The target was a bacterial amino acid ABC transporter ATP-binding protein.

Target sequence: MEAIENHEDFNKGRCADHFSESEPILEIQHLGKKFGDNLVLLDIDFKTYPRDVICIIGASGSGKSTLLRCINMLETPSSGLVLHRGKHIPATGAHTADYRSKVGMVFQQFNLFSNLTVLDNCMLGLRKILKLPKNEARARSIKYLMKVGMAPYINAKPHQLSGGQQQRVAIARALSMEPEVLLFDEPTSALDPEMVGEVLDVMRALAKEGLTMIIVTHEMAFARDVSTRTVFMDQGIIVEDERPEVLFTRPREERTKEFLTRFMAH

Starting nanobody, numbered sequentially along the chain: QVQLQESGGGLVQPGGSLRLSCAASGSISSENLMGWYRQVPGKERELVATISSSGGTIFADSARGRFTISRGNAKNTVYLQMNNLKPEDTAVYYCWSVSLSINSKDTWGQGTQVTVSS

Structure prediction before any mutation:
């Protein structure tokens, strides 16, 4: 990648370790992904450290969600490695299932089981994957449903909830597994505007508590104000990876400047 | 050391009432979620009711409308008022507490027996 060496800005995005206080929880090495002939991720190098709050921004089609899905192994990388605490995670196997229990995910479209109550949606992974006794699974689920403000609705089914309420339940479900990292794939993009604030407030509180988070989002104010790192992706690469105060005020890459100029004009 | 101490259990006739109390030690934060679970011998513990530090509550379906849960002014005591008791309410009732912090652990009391029989 001598072209990367000649493009200082591209290499700087990959070497943004200025927040690191420990070993990385997640490391992505030379990750590529294609669908048929369509190359979506080119060569991604990326590290996540404890307490990172990483917002991934970029245009539609830049590969942001594909990267997230490769990290949680919903999509199998075409090349490269995903490492968890230094250990390679293969595409399948018992170690991969254990890894998925430690890396939670919140989807744009909630993905709640429509035939299960709010409480049962939260309990499912605790019972089936973590094998917790029913009383322990229930107690933990109630704790996290209370944390996101969904206590009145534990016996409701998803169709009885607003999109914002469903997303807060999805967050509680993911939190109940007590993951090491929580991934958010455009968590507010499918919500009516009046519901977005409720979900962002929950996410803000989680960040303040030191939860490690990776968030694909178009909410630029959230990325600017809450993240510890903001990552700009374009055309399947990480263009810039910097502290938000640098990226949003003095971006080093022209592609980042052009993107922010269009977005900030709004 | 006992962090949660239940009291108020006993024998009562069907249709009767009992008030359970749970006193939390100073090591239990006033911000904790608190509540009650019950266990019939041979079965798993089940939710009865919970209350947050702000007063938000959850009830199991079996308790809704018959039981109320409240918290003392200093937030270190939790009460379960049980009305219109039925034989199926017979169980050991456990006080429960947890911080809402990510990854915090539950605390359980030793339990108090409630028996509903004629």
């Amino acid at each position: 990648m001598e072209a990367i060496e000649n493009h200082e800005d591209f290499n700087k995005g990959r070497c943004a370790d200025h927040f690191s206080e420990s070993e990385p929880i997640l490391e992505i090495q030379h990750l590529g992904k294609k669908f048929g002939d369509n190359l979506v991720l080119l060569d991604i190098d990326f590290k996540t450290y404890p307490r990172d709050v990483i917002c991934i921004i970029g245009a539609s089609g830049s590969g942001k969600s594909t990267l997230l899905r490769c990290i949680n192994m919903l999509e199998t990388p075409s090349s490269g490695l995903v490492l968890h605490r230094g250990k390679h995670i293969p595409a399948t196997g018992a170690h991969t299932a254990d890894y998925r229990s430690k890396v939670g995910m919140v989807f744009q479209q909630f993905n709640l089981f429509s035939n299960l109550t709010v409480l049962d949606n939260c309990m499912l992974g605790l019972r089936k994957i973590l094998k917790l006794p029913k009383n322990e699974a229930r107690a933990r689920s109630i704790k996290y449903l209370m944390k996101v403000g969904m206590a009145p609705y534990i016996n409701a089914k998803p169709h009885q909830l607003s999109g914002g309420q469903q997303q807060r339940v999805a967050i509680a479900r993911a939190l109940s597994m007590e993951p090491e990292v929580l991934l958010f794939d455009e968590p507010t993009s499918a919500l009516d505007p009046e519901m977005v604030g409720e979900v962002l407030d929950v996410m803000r509180a989680l960040a303040k508590e030191g939860l490690t988070m990776i968030i694909v989002t178009h909410e630029m104010a959230f990325a600017r104000d809450v993240s510890t790192r903001t990552v700009f992706m374009d055309q399947g690469i990480i263009v810039e990876d910097e502290r938000p105060e640098v990226l949003f005020t003095r971006p080093r890459e022209e592609r980042t400047k052009e993107f922010l100029t269009r977005f900030m004009a709004h | 050391q006992v962090q949660l101490q239940e009291s108020g259990g006993g024998l009562v006739q069907p249709g009767g009432s009992l008030r359970l109390s749970c006193a939390a030690s100073g090591s239990i934060s006033s911000e904790n979620l608190m509540g009650w679970y019950r266990q019939v011998p041979g079965k798993e513990r089940e939710l009865v009711a919970t209350i947050s530090s702000s007063g938000g509550t959850i009830f199991a379906d079996s308790a809704r409308g018959r039981f109320t849960i409240s918290r003392g002014n200093a937030k270190n005591t939790v009460y379960l008022q049980m009305n219109n008791l039925k034989p199926e309410d017979t169980a050991v009732y456990y006080c429960w507490s947890v911080s809402l912090s990510i990854n915090s652990k539950d605390t359980w009391g030793q339990g108090t027996q409630v028996t509903v029989s004629s």

All structures and binding effects described here were computed rather than measured.

## Variant 1: position 33

Changing the binder's leucine 33 to aspartate sharply lowered predicted affinity. Leu33, in CDR1, had packed against Met146 on a target helix, whereas the variant could not be placed reliably on the target. A short, charged side chain probably made a poor partner for the nonpolar methionine. The starting design remained the baseline.

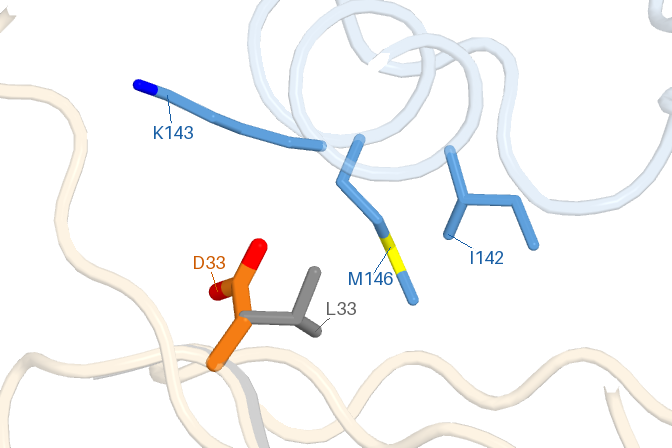
Leucine 33 to aspartate, overlaid on the earlier pose near target Ile142, Lys143 and Met146, with the old side chain gray, the new one orange and target residues blue. Only one of the repeated predictions is pictured each time, with dashes for its possible hydrogen bonds; the text counts only contacts that most of the models share.

## Variant 2: position 104

With serine 104 changed to histidine, the binder's modelled hold on the target loosened greatly. This CDR3 serine had hydrogen-bonded to target Lys143 through both its backbone and its side chain. No dependable complex emerged with histidine, whose larger ring may not have fitted where the hydroxyl had. The change was dropped.

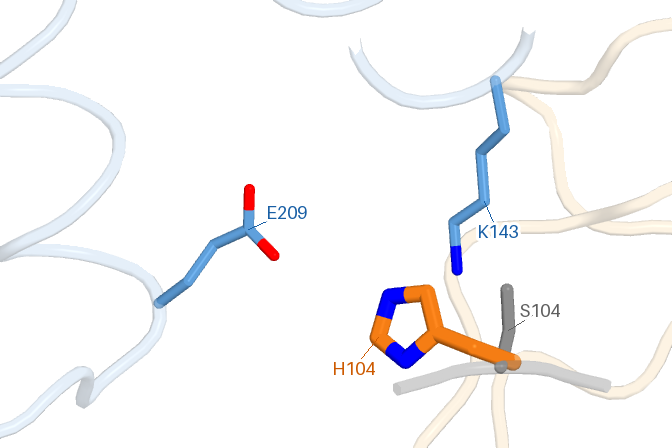
Serine 104 to histidine, overlaid on the earlier pose beside target Lys143 and Glu209.

## Variant 3: position 33

Changing leucine 33 to isoleucine rendered the binder more potent in predicted binding. Ile33 kept the contact with target Met146 and also packed against Lys143, a helical turn away. Branching closer to the backbone apparently suited this surface while preserving the nonpolar character that aspartate had removed. This variant became the baseline.

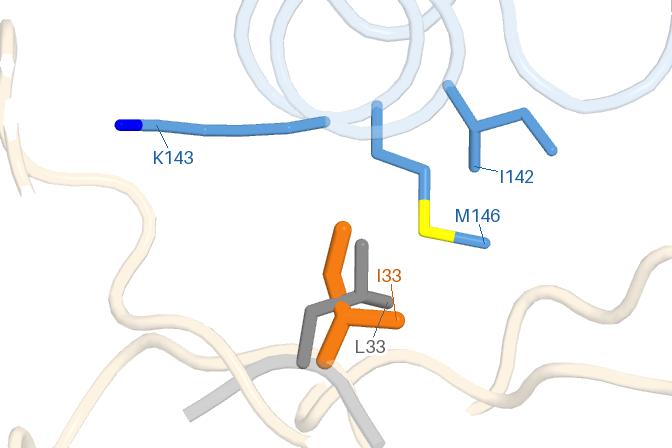
Leucine 33 to isoleucine, with target Ile142, Lys143 and Met146.

## Variant 4: position 102

For isoleucine 102 to arginine, the prediction was much worse binding. Ile102, in CDR3, had packed against target Leu206, Glu209 and Leu211, with a backbone hydrogen bond to Glu209. Arginine left the binding mode uncertain, suggesting that the nearby glutamate could not compensate for placing a charge among leucines. Isoleucine was retained.

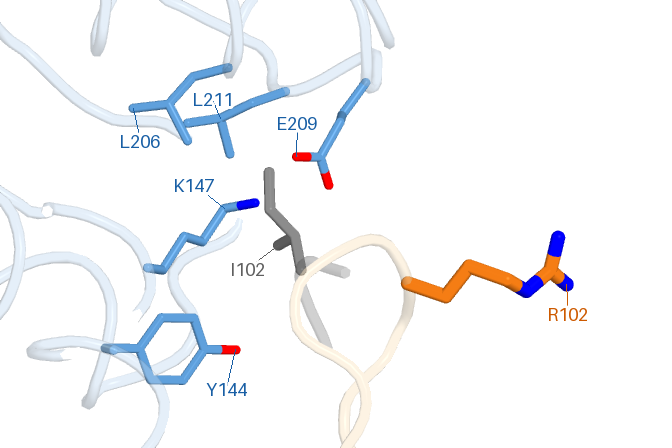
Isoleucine 102 to arginine, overlaid on the earlier pose among target Tyr144, Lys147, Leu206, Glu209 and Leu211.

## Variant 5: positions 29 and 101

In the modelled complex, a variant combining serine 29 to proline with serine 101 to leucine bound far less favorably than the baseline. Position 29, in CDR1, made no lasting target contact before or after. In CDR3, Leu101 kept the serine's backbone hydrogen bond to target Lys143 and added packing against Glu209. These contacts did not explain the decline, and neither change was carried forward.

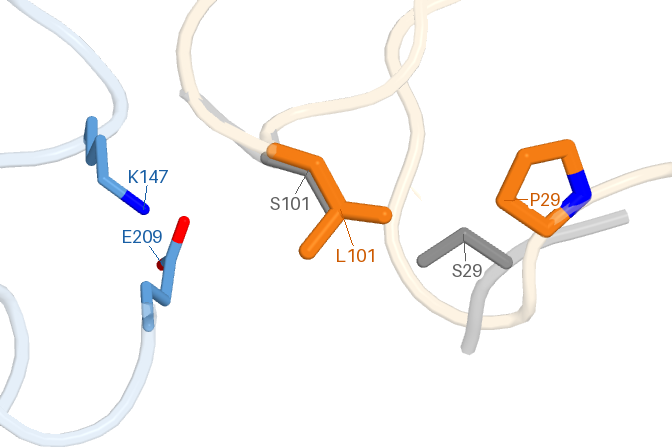
Serine 101 to leucine and serine 29 to proline, with target Lys147 and Glu209.

## Variant 6: position 101

Predicted affinity fell steeply when serine 101 was changed to glycine, and no trustworthy pose was obtained. The serine had bonded to target Lys143 through its backbone, which glycine could in principle also do. Added flexibility may instead have unsettled this stretch of CDR3. The baseline stood.

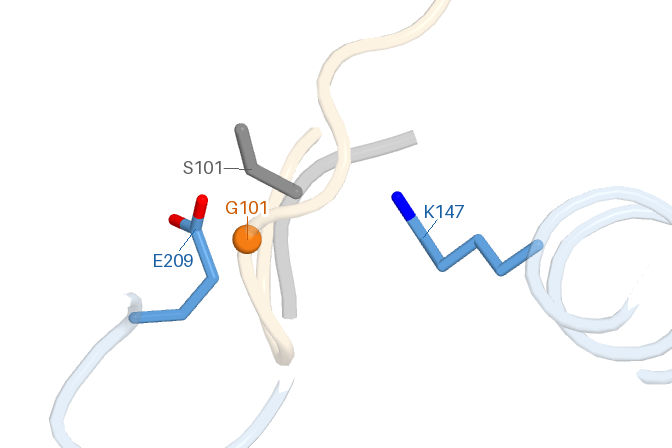
Serine 101 to glycine, with target Lys147 and Glu209.

## Variant 7: position 102

Changing isoleucine 102 to lysine greatly weakened the binder's expected grip. The isoleucine's contacts with target Leu206, Glu209 and Leu211 gave way to a complex that could not be modelled with confidence. As with arginine, the likely cost was a positive charge in a largely nonpolar site, and the change was discarded.

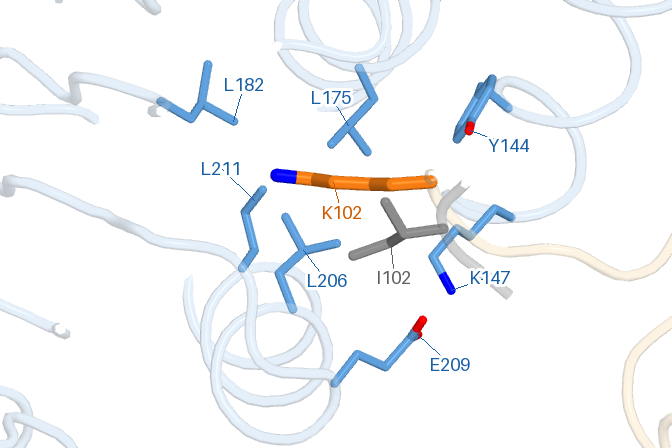
Isoleucine 102 to lysine, overlaid on the earlier pose among target Tyr144, Lys147, Leu175, Leu182, Leu206, Glu209 and Leu211.

## Variant 8: position 98

Changing valine 98 to tryptophan made the binder far more potent in predicted binding. This CDR3 valine had reached only target Lys143, whereas the tryptophan also packed against Tyr144 and Lys147. Its broad ring plausibly suited both the aromatic tyrosine and the hydrocarbon stems of the lysines.

The binder also shifted on the target. Its framework Tyr37 packed against Ala139, and its Glu44 hydrogen-bonded to the backbone and side chain of Asn135. Meanwhile, binder Ile33 and Leu100 lost contact with Lys143, as did binder Trp96 with Ala139. The benefit may therefore have come partly from repositioning. This variant became the baseline.

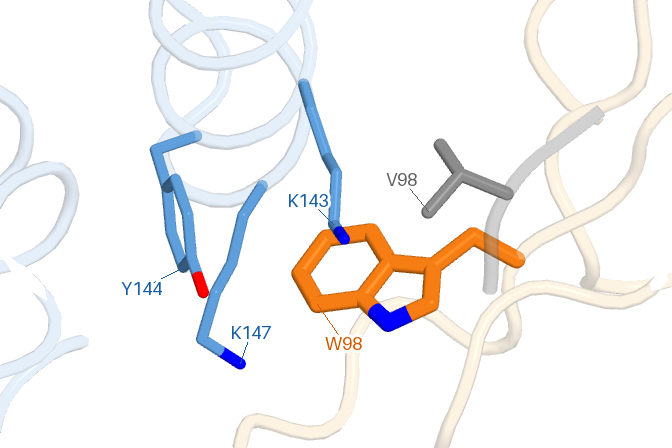
Valine 98 to tryptophan, with target Lys143, Tyr144 and Lys147.

## Variant 9: positions 50 and 102

For threonine 50 to phenylalanine together with isoleucine 102 to tryptophan, the forecast was worse binding. In CDR2, Phe50 added target Ile142 to the threonine's contact with Met146. Trp102 kept Leu211 and the backbone bond to Glu209, but traded packing on Glu209 for target Tyr144, Leu175, Glu178 and Pro179. Binder Glu44 lost a hydrogen bond to the backbone of target Glu136. Broader contact thus did not ensure a better fit, although the cost could not be assigned to either ring. Both changes were dropped.

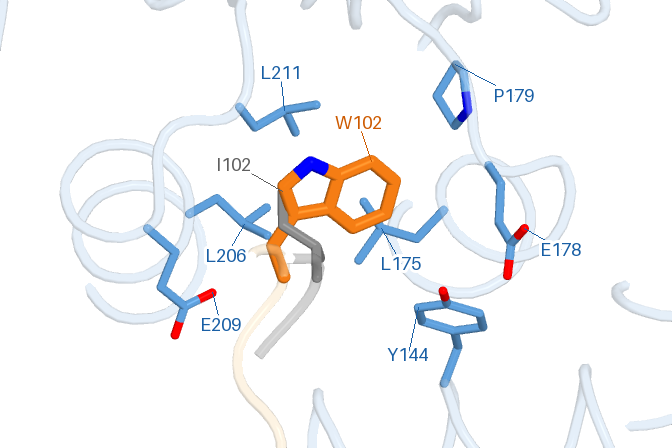
Isoleucine 102 to tryptophan, with target Tyr144, Leu175, Glu178, Pro179, Leu206, Glu209 and Leu211.

## Variant 10: position 106

The aspartate 106 to tryptophan variant was computed to bind much less favorably than the baseline. Asp106, in CDR3, had formed a salt bridge with target Lys143. A bulky, neutral ring could not supply that charge pairing, which may explain why no convincing pose was found. Aspartate was kept.

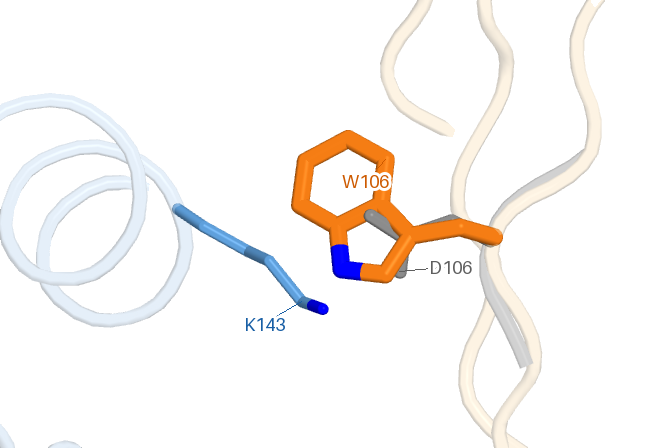
Aspartate 106 to tryptophan, overlaid on the earlier pose beside target Lys143.

## Variant 11: positions 33 and 59

Combining isoleucine 33 to glutamate with phenylalanine 59 to leucine sent predicted affinity sharply down. Ile33 had packed against target Met146, and the backbone of Phe59, in CDR2, had hydrogen-bonded to target Arg138. The variant had no reliable placement. An acid at position 33 recalled the aspartate result, but an effect of Leu59 could not be excluded. Neither change was retained.

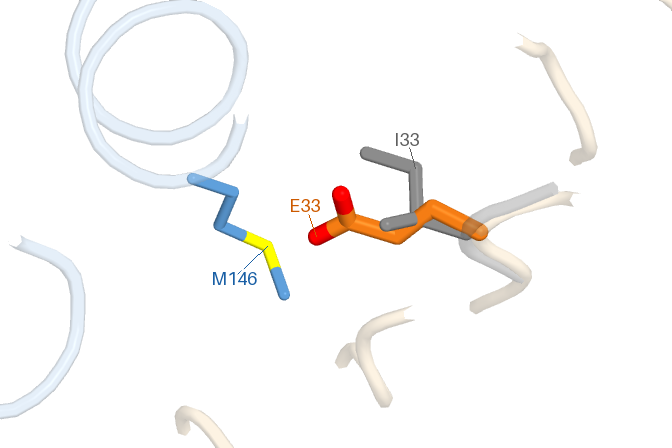
Isoleucine 33 to glutamate, overlaid on the earlier pose beside target Met146.

## Variant 12: positions 56 and 101

With glycine 56 to valine and serine 101 to arginine, the predicted hold on the target tightened. In CDR2, Gly56 had only grazed target Met146, while Val56 packed against both it and Pro152 in a neighboring loop. Arg101 packed against target Glu209, as the serine had in the baseline.

Elsewhere, binder Ile33 regained Lys143 and Leu100 packed on Met146, while Thr50 left Met146 and Glu44 lost its bond to the Glu136 backbone. Added nonpolar packing and a positive charge near glutamate were both plausible contributors, but neither was tested alone. The pair entered the baseline.

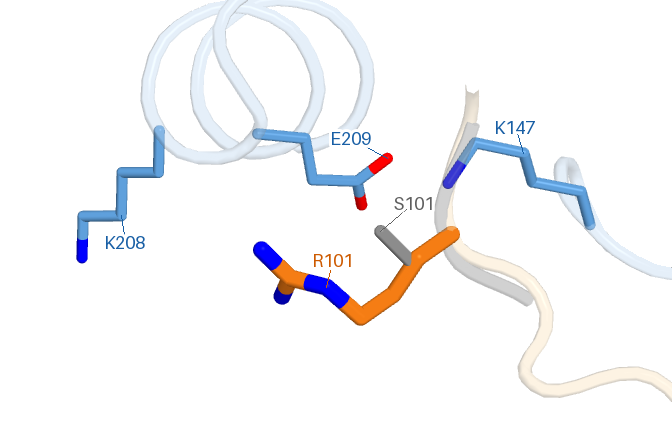
Serine 101 to arginine, with target Lys147, Lys208 and Glu209.

## Variant 13: positions 52 and 98

Serine 52 to arginine, paired with tryptophan 98 to serine, left the binder far less potent in modelled binding. In CDR2, Arg52 replaced packing on target Met146 with a hydrogen bond to its backbone. Ser98 only brushed target Lys143 and no longer reached Tyr144 or Lys147.

The binder shifted, losing the Glu44 bonds to target Asn135 and the Ile33 contact with Lys143. New packing by binder Thr50, Leu100 and Ile102 evidently did not compensate. Removing the ring was a likely cause, though Arg52 may have contributed. The baseline was unchanged.

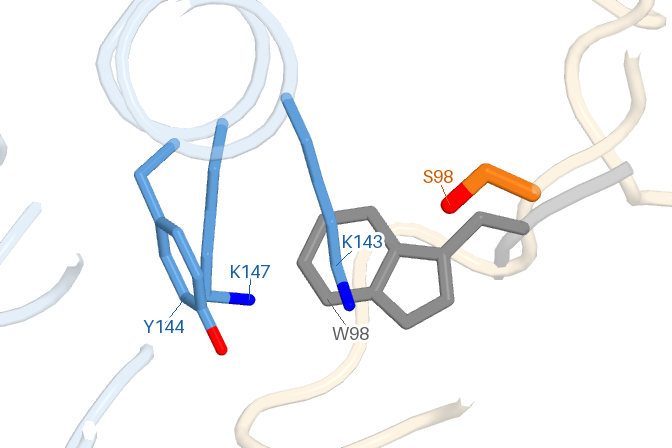
Tryptophan 98 to serine, with target Lys143, Tyr144 and Lys147.

## Variant 14: positions 52 and 98

For serine 52 to asparagine with tryptophan 98 to valine, weaker binding was expected. Asn52 preserved packing on target Met146, but Val98 reached only Lys143. Binder Ile58, Trp96 and Leu100 gained contacts, while the Tyr37 packing on target Ala139 and the Glu44 bonds to Asn135 disappeared. This near reversal of variant 8 suggested that the tryptophan helped position the framework. Neither change was adopted.

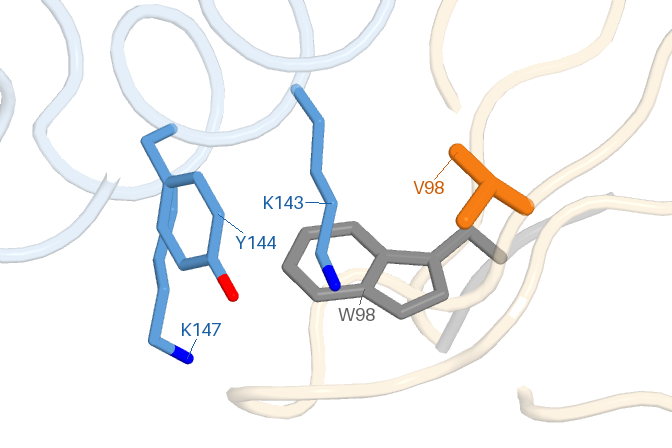
Tryptophan 98 to valine, with target Lys143, Tyr144 and Lys147.

## Variant 15: positions 33 and 102

The variant carrying isoleucine 33 to asparagine and isoleucine 102 to leucine bound far less favorably than the baseline in the model. Asn33 lost the packing on target Lys143 and Met146, whereas Leu102 kept the isoleucine's contacts and added target Lys147 and Leu206. Binder Trp98 exchanged Tyr144 for Met146, Leu47 left Ile142, and Glu44 lost its bond to the Asn135 side chain. The polar residue at position 33 seemed the likelier cause, although it was not isolated. Both changes were discarded.

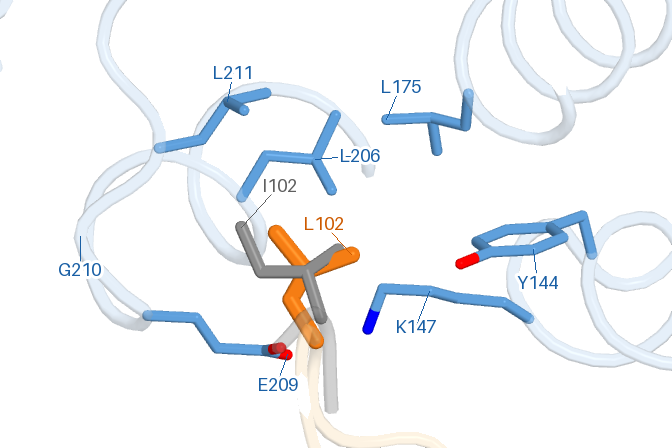
Isoleucine 102 to leucine, with target Tyr144, Lys147, Leu175, Leu206, Glu209, Gly210 and Leu211.

## The final design and the target's preferences

Variant 12 was the best design overall, carrying Ile33, Val56, Trp98 and Arg101. It was predicted to bind far better than the starting nanobody, through a confidently modelled interface.

Final sequence: QVQLQESGGGLVQPGGSLRLSCAASGSISSENIMGWYRQVPGKERELVATISSSGVTIFADSARGRFTISRGNAKNTVYLQMNNLKPEDTAVYYCWSWSLRINSKDTWGQGTQVTVSS

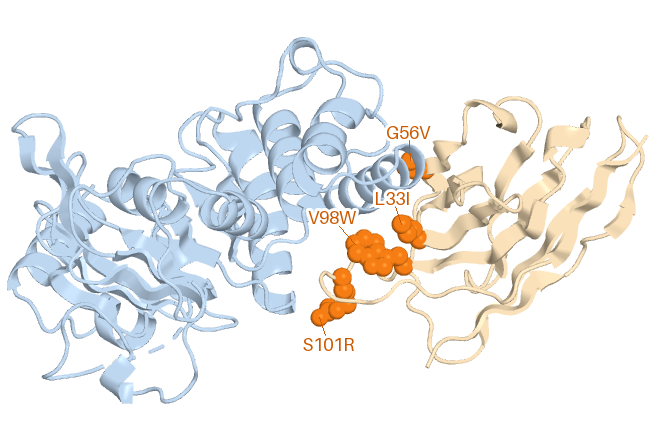
The final complex, with the target pale blue, the binder pale orange and side chains that differ from the start as orange spheres.

The predictions favored nonpolar coverage of the target helix bearing Ile142, Lys143, Met146 and Lys147. On the binder, this meant isoleucine at position 33 and, most clearly, tryptophan at 98, spanning target Lys143, Tyr144 and Lys147. Binder Leu47, Ile58 and Leu100 added to this packing, and Ile102 reached target Leu211. Val56 and Arg101 were supported only as a pair.

The favored design also kept polar anchors, notably binder Asp106 with target Lys143, binder Glu44 with target Asn135, and backbone bonds to target Arg138, Lys147 and Glu209. The predictions argued against an acid at binder position 33, a positive charge at 102, glycine at 101, histidine at 104 and tryptophan in place of the salt bridge at 106. Less directly, they also disfavored asparagine at 33 and small side chains at 98.